# Tuning a minibinder against a peptidoglycan recognition protein

The target, a peptidoglycan recognition protein family member from Pseudomonadota (possibly a single domain): MPNGAHFLIDKDGTIYQTASLSRVTNHVGKLQSRCIRTLKCSPTDLQAARRAYKAGPTAFHRHESQKTFPDRYPSNSDSIGIELVGMYYMDEKTGEPVYESATDEQNASLRWLIRELSETLDVQMSEVYRHPEVGRKNATEASTARWE

The starting minibinder, 93 residues long: DFFEKLSKAAKEVLKTGKPKTVVVETEDGEKIEVKLEPFKTKKGRPRVDLVVANVELKDELQQEFSKGSSQSILIHIDPKKRKVKRILLVALP

Modelled complex:
Amino acid sequence: MPNGAHFLIDKDGTIYQTASLSRVTNHVGKLQSRCIRTLKCSPTDLQAARRAYKAGPTAFHRHESQKTFPDRYPSNSDSIGIELVGMYYMDEKTGEPVYESATDEQNASLRWLIRELSETLDVQMSEVYRHPEVGRKNATEASTARWE
Amino acid sequence: DFFEKLSKAAKEVLKTGKPKTVVVETEDGEKIEVKLEPFKTKKGRPRVDLVVANVELKDELQQEFSKGSSQSILIHIDPKKRKVKRILLVALP
């Protein structure tokens, strides 16, 4: 049962709402550790994160999911997902995937949509994240997306 | 391609106010007949609904939306606010 996000923005800027805002969708995937990424783990937290990491990706995600925001990144239960249509290609120099740049139309629609969501849900701009910031994803995903 | 055909049809339906039927092809070569029907929200905002003949075709259409690499943005929210005002979208021309 694949779950999409709440919104999809096509390359021409067309916005599709793919789920009701009242629903939780499966759009985050497996979380990264916020305290590791920000270099703010206490020694106890770091040790616990390392132990969970050795137990595998599912155990690590479970470990992070038991935390509350902002001690963890946003999860499926406390976020809204927006997807921009875009494929990746393999970078000839690094051999790593690199995602297509967001189009100007996609960025215009994204900015509009985030403003609408901010006003409706009382969200601050600091509460908007690119997927690789919070999950185990390729760092170029959404790197050219802009909304401010 | 799949998205291009739907987006063009959706823009046309928004412009004319008249329904239109298109056939889109999935990545696997399956053909789905989609009727695009205009409607307006309670606040009068124009939208387009995508209508297919049955649940199986609806599921196929939704799977096609999920295919391809998509680039995700997430917005943290207070879960208590999930039941607040709906955001009703328009297809942007």

At the site, binder residues 71–77 thread between two target strands, around Ile82 and Tyr129. The binder's helices and final strand meet the target near Leu8, Ile15 and Tyr16.

All structures and outcomes here reflect a computational model's assessment, not an experiment. Each design changes the binder and is compared with the parent sequence, the best so far.

## 1. Gly68Val + Ile87Asp

Gly68Val + Ile87Asp is predicted to improve binding greatly. Gly68, in the binder's second helix, has no steady contact, whereas valine rests on target Leu8 and forms a backbone hydrogen bond with target Gly86. Binder loop residue 87 trades target Leu21, Leu117 and Thr120 for a hydrogen bond to the target's Ser20 backbone. Either change could be responsible, and both carry forward.

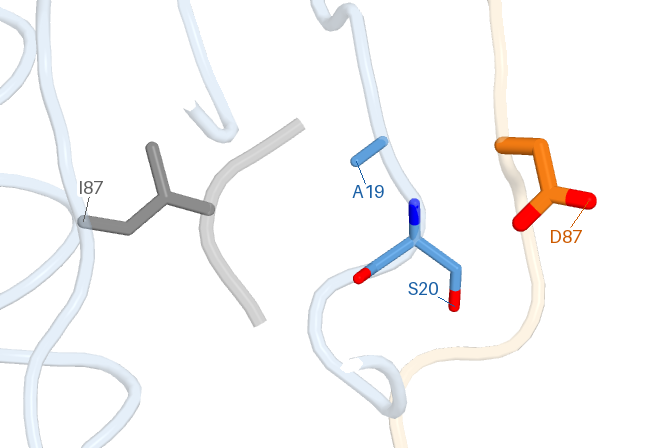
Ile87Asp near target Ala19 and Ser20, with the old binder overlaid on the new pose (old side chain gray, new orange, target blue). Each close-up shows one of several predicted models, with close polar atoms joined by dashes; the description keeps to bonds found in a majority of the models.

## 2. Lys81Leu + Leu88Tyr

With Lys81Leu + Leu88Tyr, both in loops, the design ranks lower. Leucine touches target Leu121 but cannot keep lysine's salt bridge to target Asp122, a plausible cost. Binder residue 88 also shifts from target Thr18 to Gln17, so the cause is uncertain. The parent sequence stays.

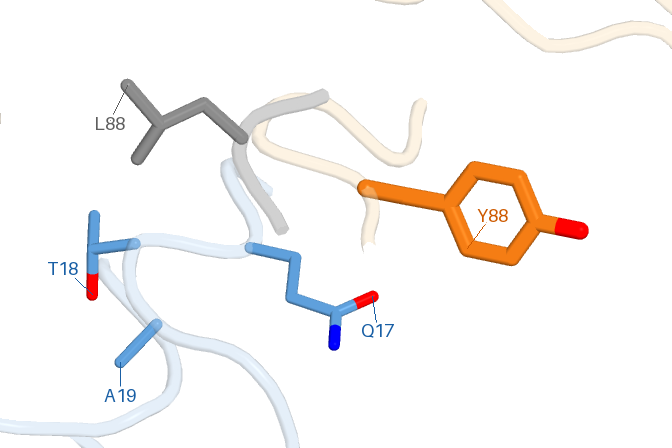
Leu88Tyr beside target Gln17, Thr18 and Ala19.

## 3. Ile73Glu + Arg82Tyr

Ile73Glu + Arg82Tyr is expected to reduce affinity sharply, and the binder can no longer be placed reliably. In the parent sequence, strand residue Ile73 nestles among target Leu110, Arg130, Ala145 and Trp147, while binder Arg82 hydrogen-bonds to the target backbone. Burying a charge in that largely nonpolar pocket is probably costly, though tyrosine may contribute. Neither change is kept.

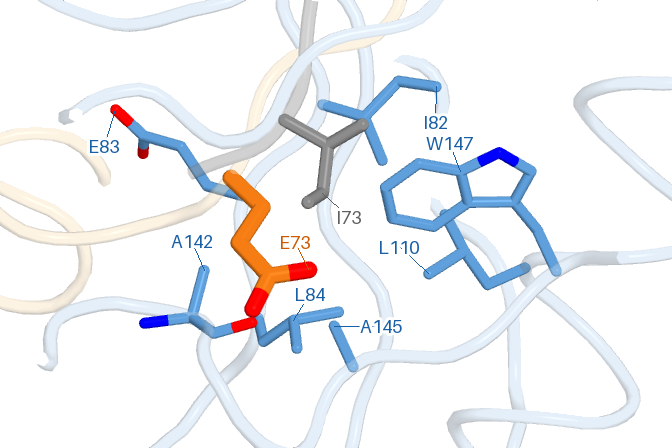
Ile73Glu overlaid on the earlier pose, among target Ile82, Leu110, Ala145 and Trp147.

## 4. Ser69Met + Lys81Val

For Ser69Met + Lys81Val, the predicted effect is negative. Binder loop residue 69 gives up a hydrogen bond to target Glu83 and instead meets target Gly86, Met87 and Tyr88, apparently displacing its own neighbors. The salt bridge to target Asp122 disappears again, which suggests, without proving, that it matters. Both changes are dropped.

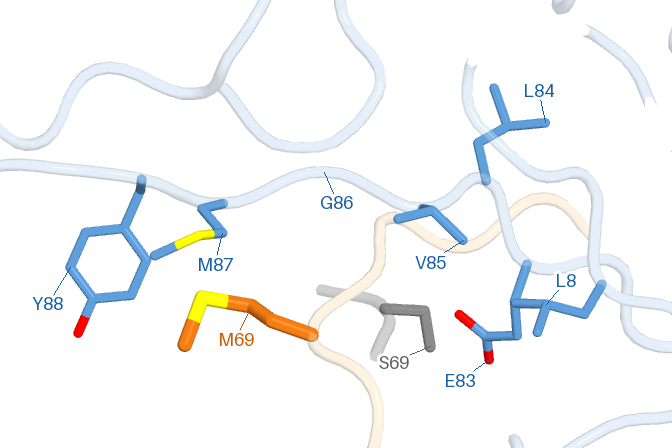
Ser69Met near target Glu83, Gly86, Met87 and Tyr88.

## 5. Ser70Val + Gln71Tyr + Ile73Asp

Ser70Val + Gln71Tyr + Ile73Asp is predicted to impair binding severely, leaving no dependable arrangement of the complex. In the parent sequence, Ser70 hydrogen-bonds to the backbone of target Gly86, and binder Gln71 to that of target Glu100 and Ala142. Both side chains are replaced, and position 73 again receives an acid. Any of the three could hurt, and none is kept.

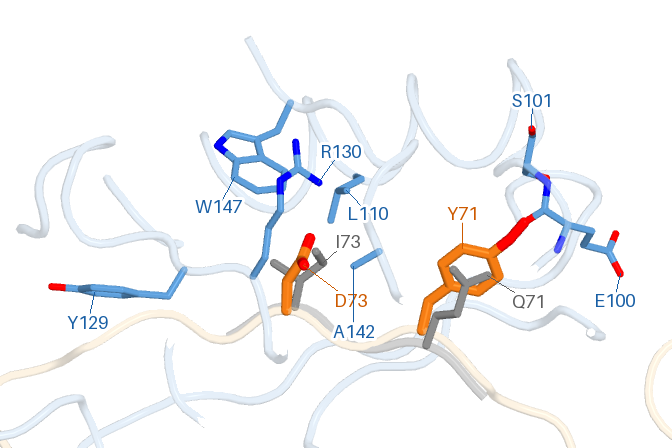
Gln71Tyr and Ile73Asp with target Glu100, Leu110, Ala142 and Trp147.

## 6. Ser69Ala + Pro93Ala

Ser69Ala + Pro93Ala ranks about level with the parent sequence, which stays. Binder Ala69 still touches target Glu83, without the hydrogen bond, and the binder's last residue lets go of target Ile15, Ser109 and Trp112. These contacts may be dispensable, or offset by new ones elsewhere with target Ile15 and Tyr16.

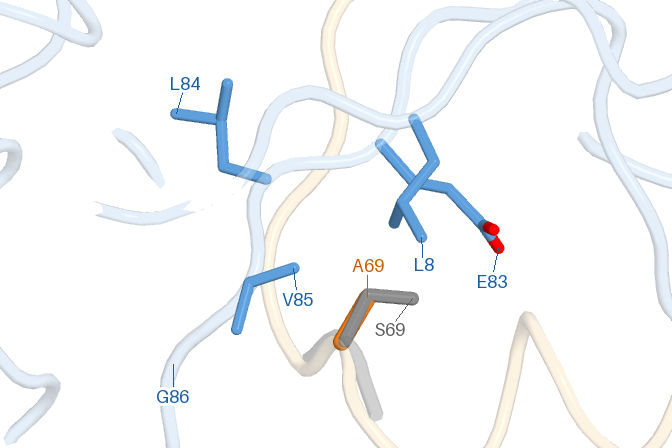
Ser69Ala beside target Leu8, Glu83 and Gly86.

## 7. Ala91Phe

Ala91Phe is expected to enhance affinity greatly. Alanine, on the binder's final strand, offers only a backbone hydrogen bond to target Ile15. Phenylalanine keeps it and lays its ring against target Phe7, Ile15 and Trp112. Covering this hydrophobic patch probably explains the gain, and the design becomes the parent sequence.

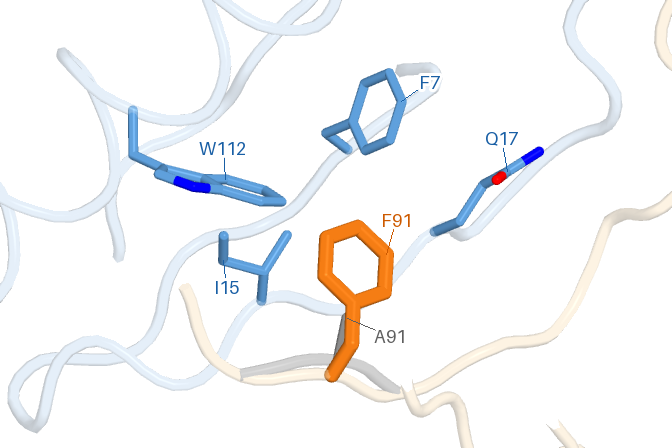
Ala91Phe with target Phe7, Ile15, Gln17 and Trp112.

## 8. Leu89Ile

The predicted effect of Leu89Ile is roughly neutral. This strand position keeps its backbone hydrogen bond with target Gln17 but stops packing against it, suggesting that the side chain adds little. The change is not adopted.

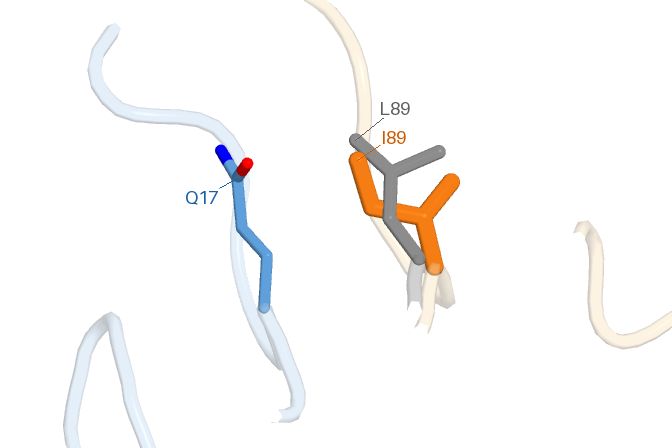
Leu89Ile next to target Gln17.

## 9. Arg86Val

Arg86Val ranks far lower and is discarded. The arginine's backbone hydrogen-bonds to target Gln17, whereas valine only grazes target Gln17 and Ser20. Binder neighbors Lys85 and Asp87 also lose hydrogen bonds to target Ser20 and Ala19. Valine branches close to the backbone and may distort this loop.

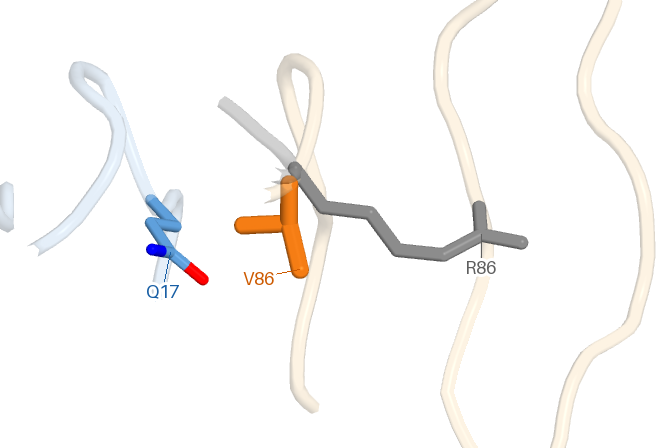
Arg86Val next to target Gln17.

## 10. Arg86Gly + Leu89Gly + Phe91Met

Arg86Gly + Leu89Gly + Phe91Met is predicted to improve binding, and all three enter the parent sequence. Binder Gly86 hardly meets the target, Gly89 keeps the backbone bond to target Gln17, and Met91 holds target Ile15 but loses Phe7 and Trp112.

These thinner contacts do not explain the gain. Glycine may let the chain settle in a way valine at 86 cannot. Elsewhere, binder Phe3 gains contact with target Asp10 and Val85, and binder Lys11 forms a salt bridge with that aspartate.

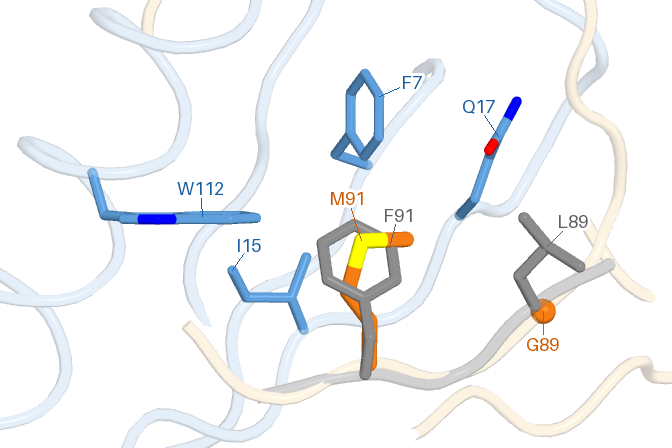
Phe91Met and Leu89Gly with target Phe7, Ile15, Gln17 and Trp112.

## 11. Phe3Asn + Asp87Gln

Phe3Asn + Asp87Gln is expected to reduce affinity. Phe3, in the binder's first helix, covers target Leu8, Asp10, Tyr16 and Val85. Asparagine hydrogen-bonds to target Asp10 but leaves Leu8 and Val85, and binder Lys11 loses its new salt bridge. Binder residue 87 makes little contact either way, so the missing ring is the likelier cause. Neither change is kept.

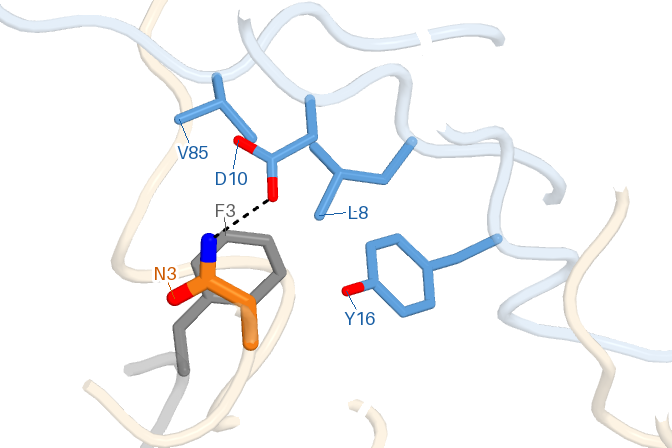
Phe3Asn among target Leu8, Asp10, Tyr16 and Val85.

## 12. Val68Gly + Met91Gln

Val68Gly + Met91Gln has a negative predicted effect. Glycine gives up valine's packing against target Val85 and its backbone bond to target Gly86. Glutamine keeps target Ile15 and reaches Trp112, but brings a polar amide to a hydrophobic surface. Both may contribute, and the parent sequence stands.

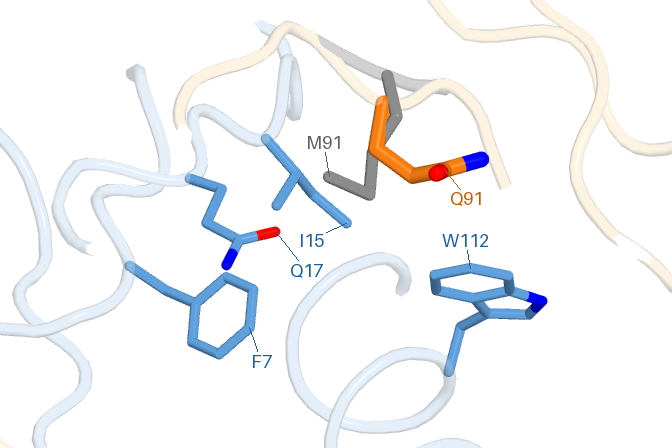
Met91Gln with target Phe7, Ile15, Gln17 and Trp112.

## 13. Ile73Tyr

Ile73Tyr is predicted to impair binding. Tyrosine preserves the backbone pairing with target Ile82 and adds a hydrogen bond to the target's Ala142 backbone, but leaves target Leu110 and Tyr129 for Leu84 and Ala142. The pocket seems to suit a smaller aliphatic group, so isoleucine stays.

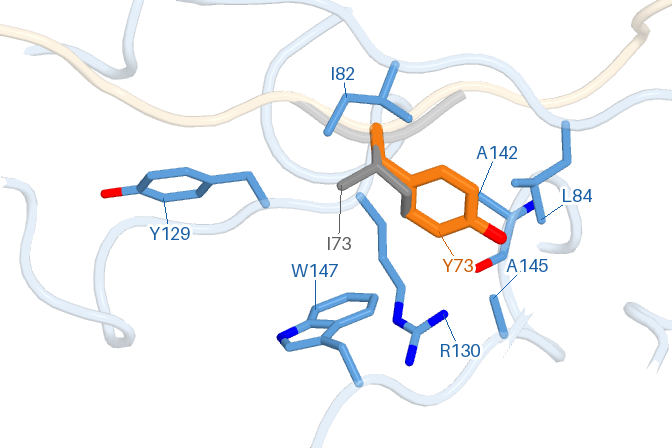
Ile73Tyr among target Ile82, Leu84, Ala142 and Trp147.

## 14. Arg82Pro

Arg82Pro leaves predicted binding about the same. Arginine reaches from its loop to hydrogen-bond with the backbone of target Leu21, Arg23, Asn76, Ser77 and Ser79, while proline merely brushes target Leu121. The contacts do not explain this tolerance, but it casts more suspicion on Ile73Glu in design 3. The parent sequence keeps arginine.

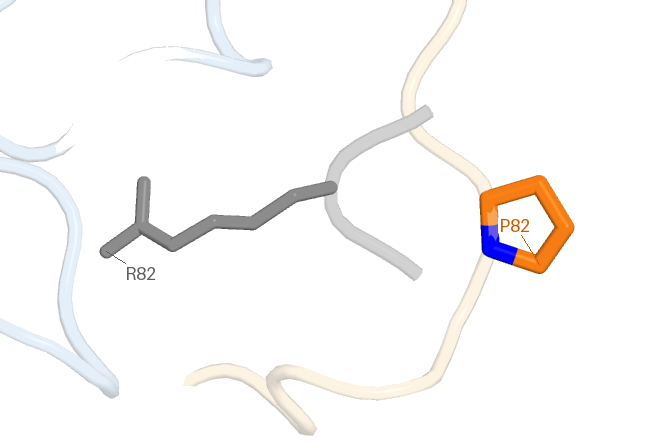
Arg82Pro, with the old binder overlaid on the new pose and no target residue near enough to draw.

## 15. Ser70Asp + Ile73Val

Ser70Asp + Ile73Val ranks alongside the parent sequence and is not adopted. Aspartate retains serine's contacts with target Met87, Tyr88 and Tyr99. Valine loses target Tyr129, Ala145 and Trp147 but lies against Ile82, Leu110 and Arg130, apparently preserving enough nonpolar contact.

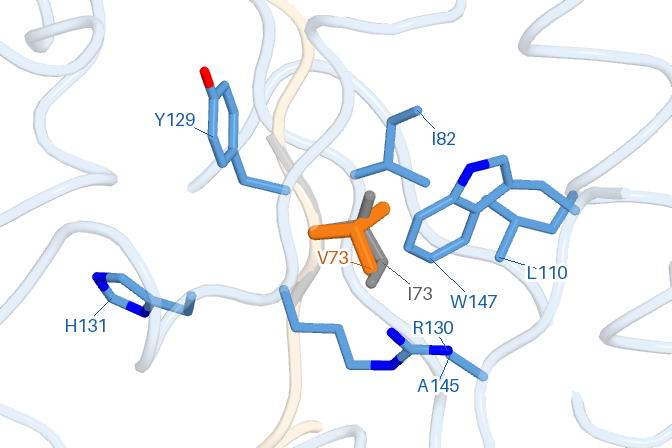
Ile73Val among target Ile82, Leu110, Arg130 and Trp147.

## What this target wants

The best overall is design 10, which ranks far above the start and carries Gly68Val + Arg86Gly + Ile87Asp + Leu89Gly + Ala91Met.

Its sequence: DFFEKLSKAAKEVLKTGKPKTVVVETEDGEKIEVKLEPFKTKKGRPRVDLVVANVELKDELQQEFSKVSSQSILIHIDPKKRKVKGDLGVMLP

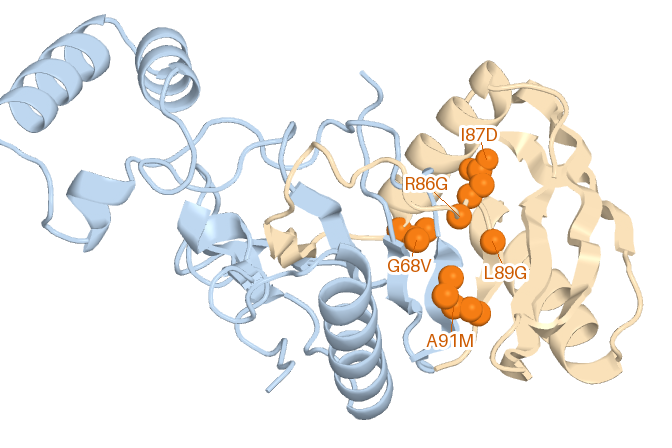
The final complex, with the target pale blue, the binder pale orange and side chains that differ from the start as orange spheres.

The predictions favor a binder strand paired between the target's strands, with a compact aliphatic residue at 73 facing target Leu110. They also favor a sizable hydrophobic residue at 91 against target Ile15: phenylalanine has direct support, and methionine appears in the best combination.

Evidence from combined changes supports keeping the binder's aromatic Phe3 and nonpolar Val68 near target Val85, Lys81 opposite target Asp122, and possibly the hydrogen-bonding Gln71. Binder position 89 appears to work mainly through its backbone, and 82 tolerates proline despite arginine's many contacts.

On the binder, the predictions disfavor tyrosine at 73 and valine at 86, where glycine is accepted. Acids at 73 also look best avoided, since both designs carrying one lose any reliable modelled fit.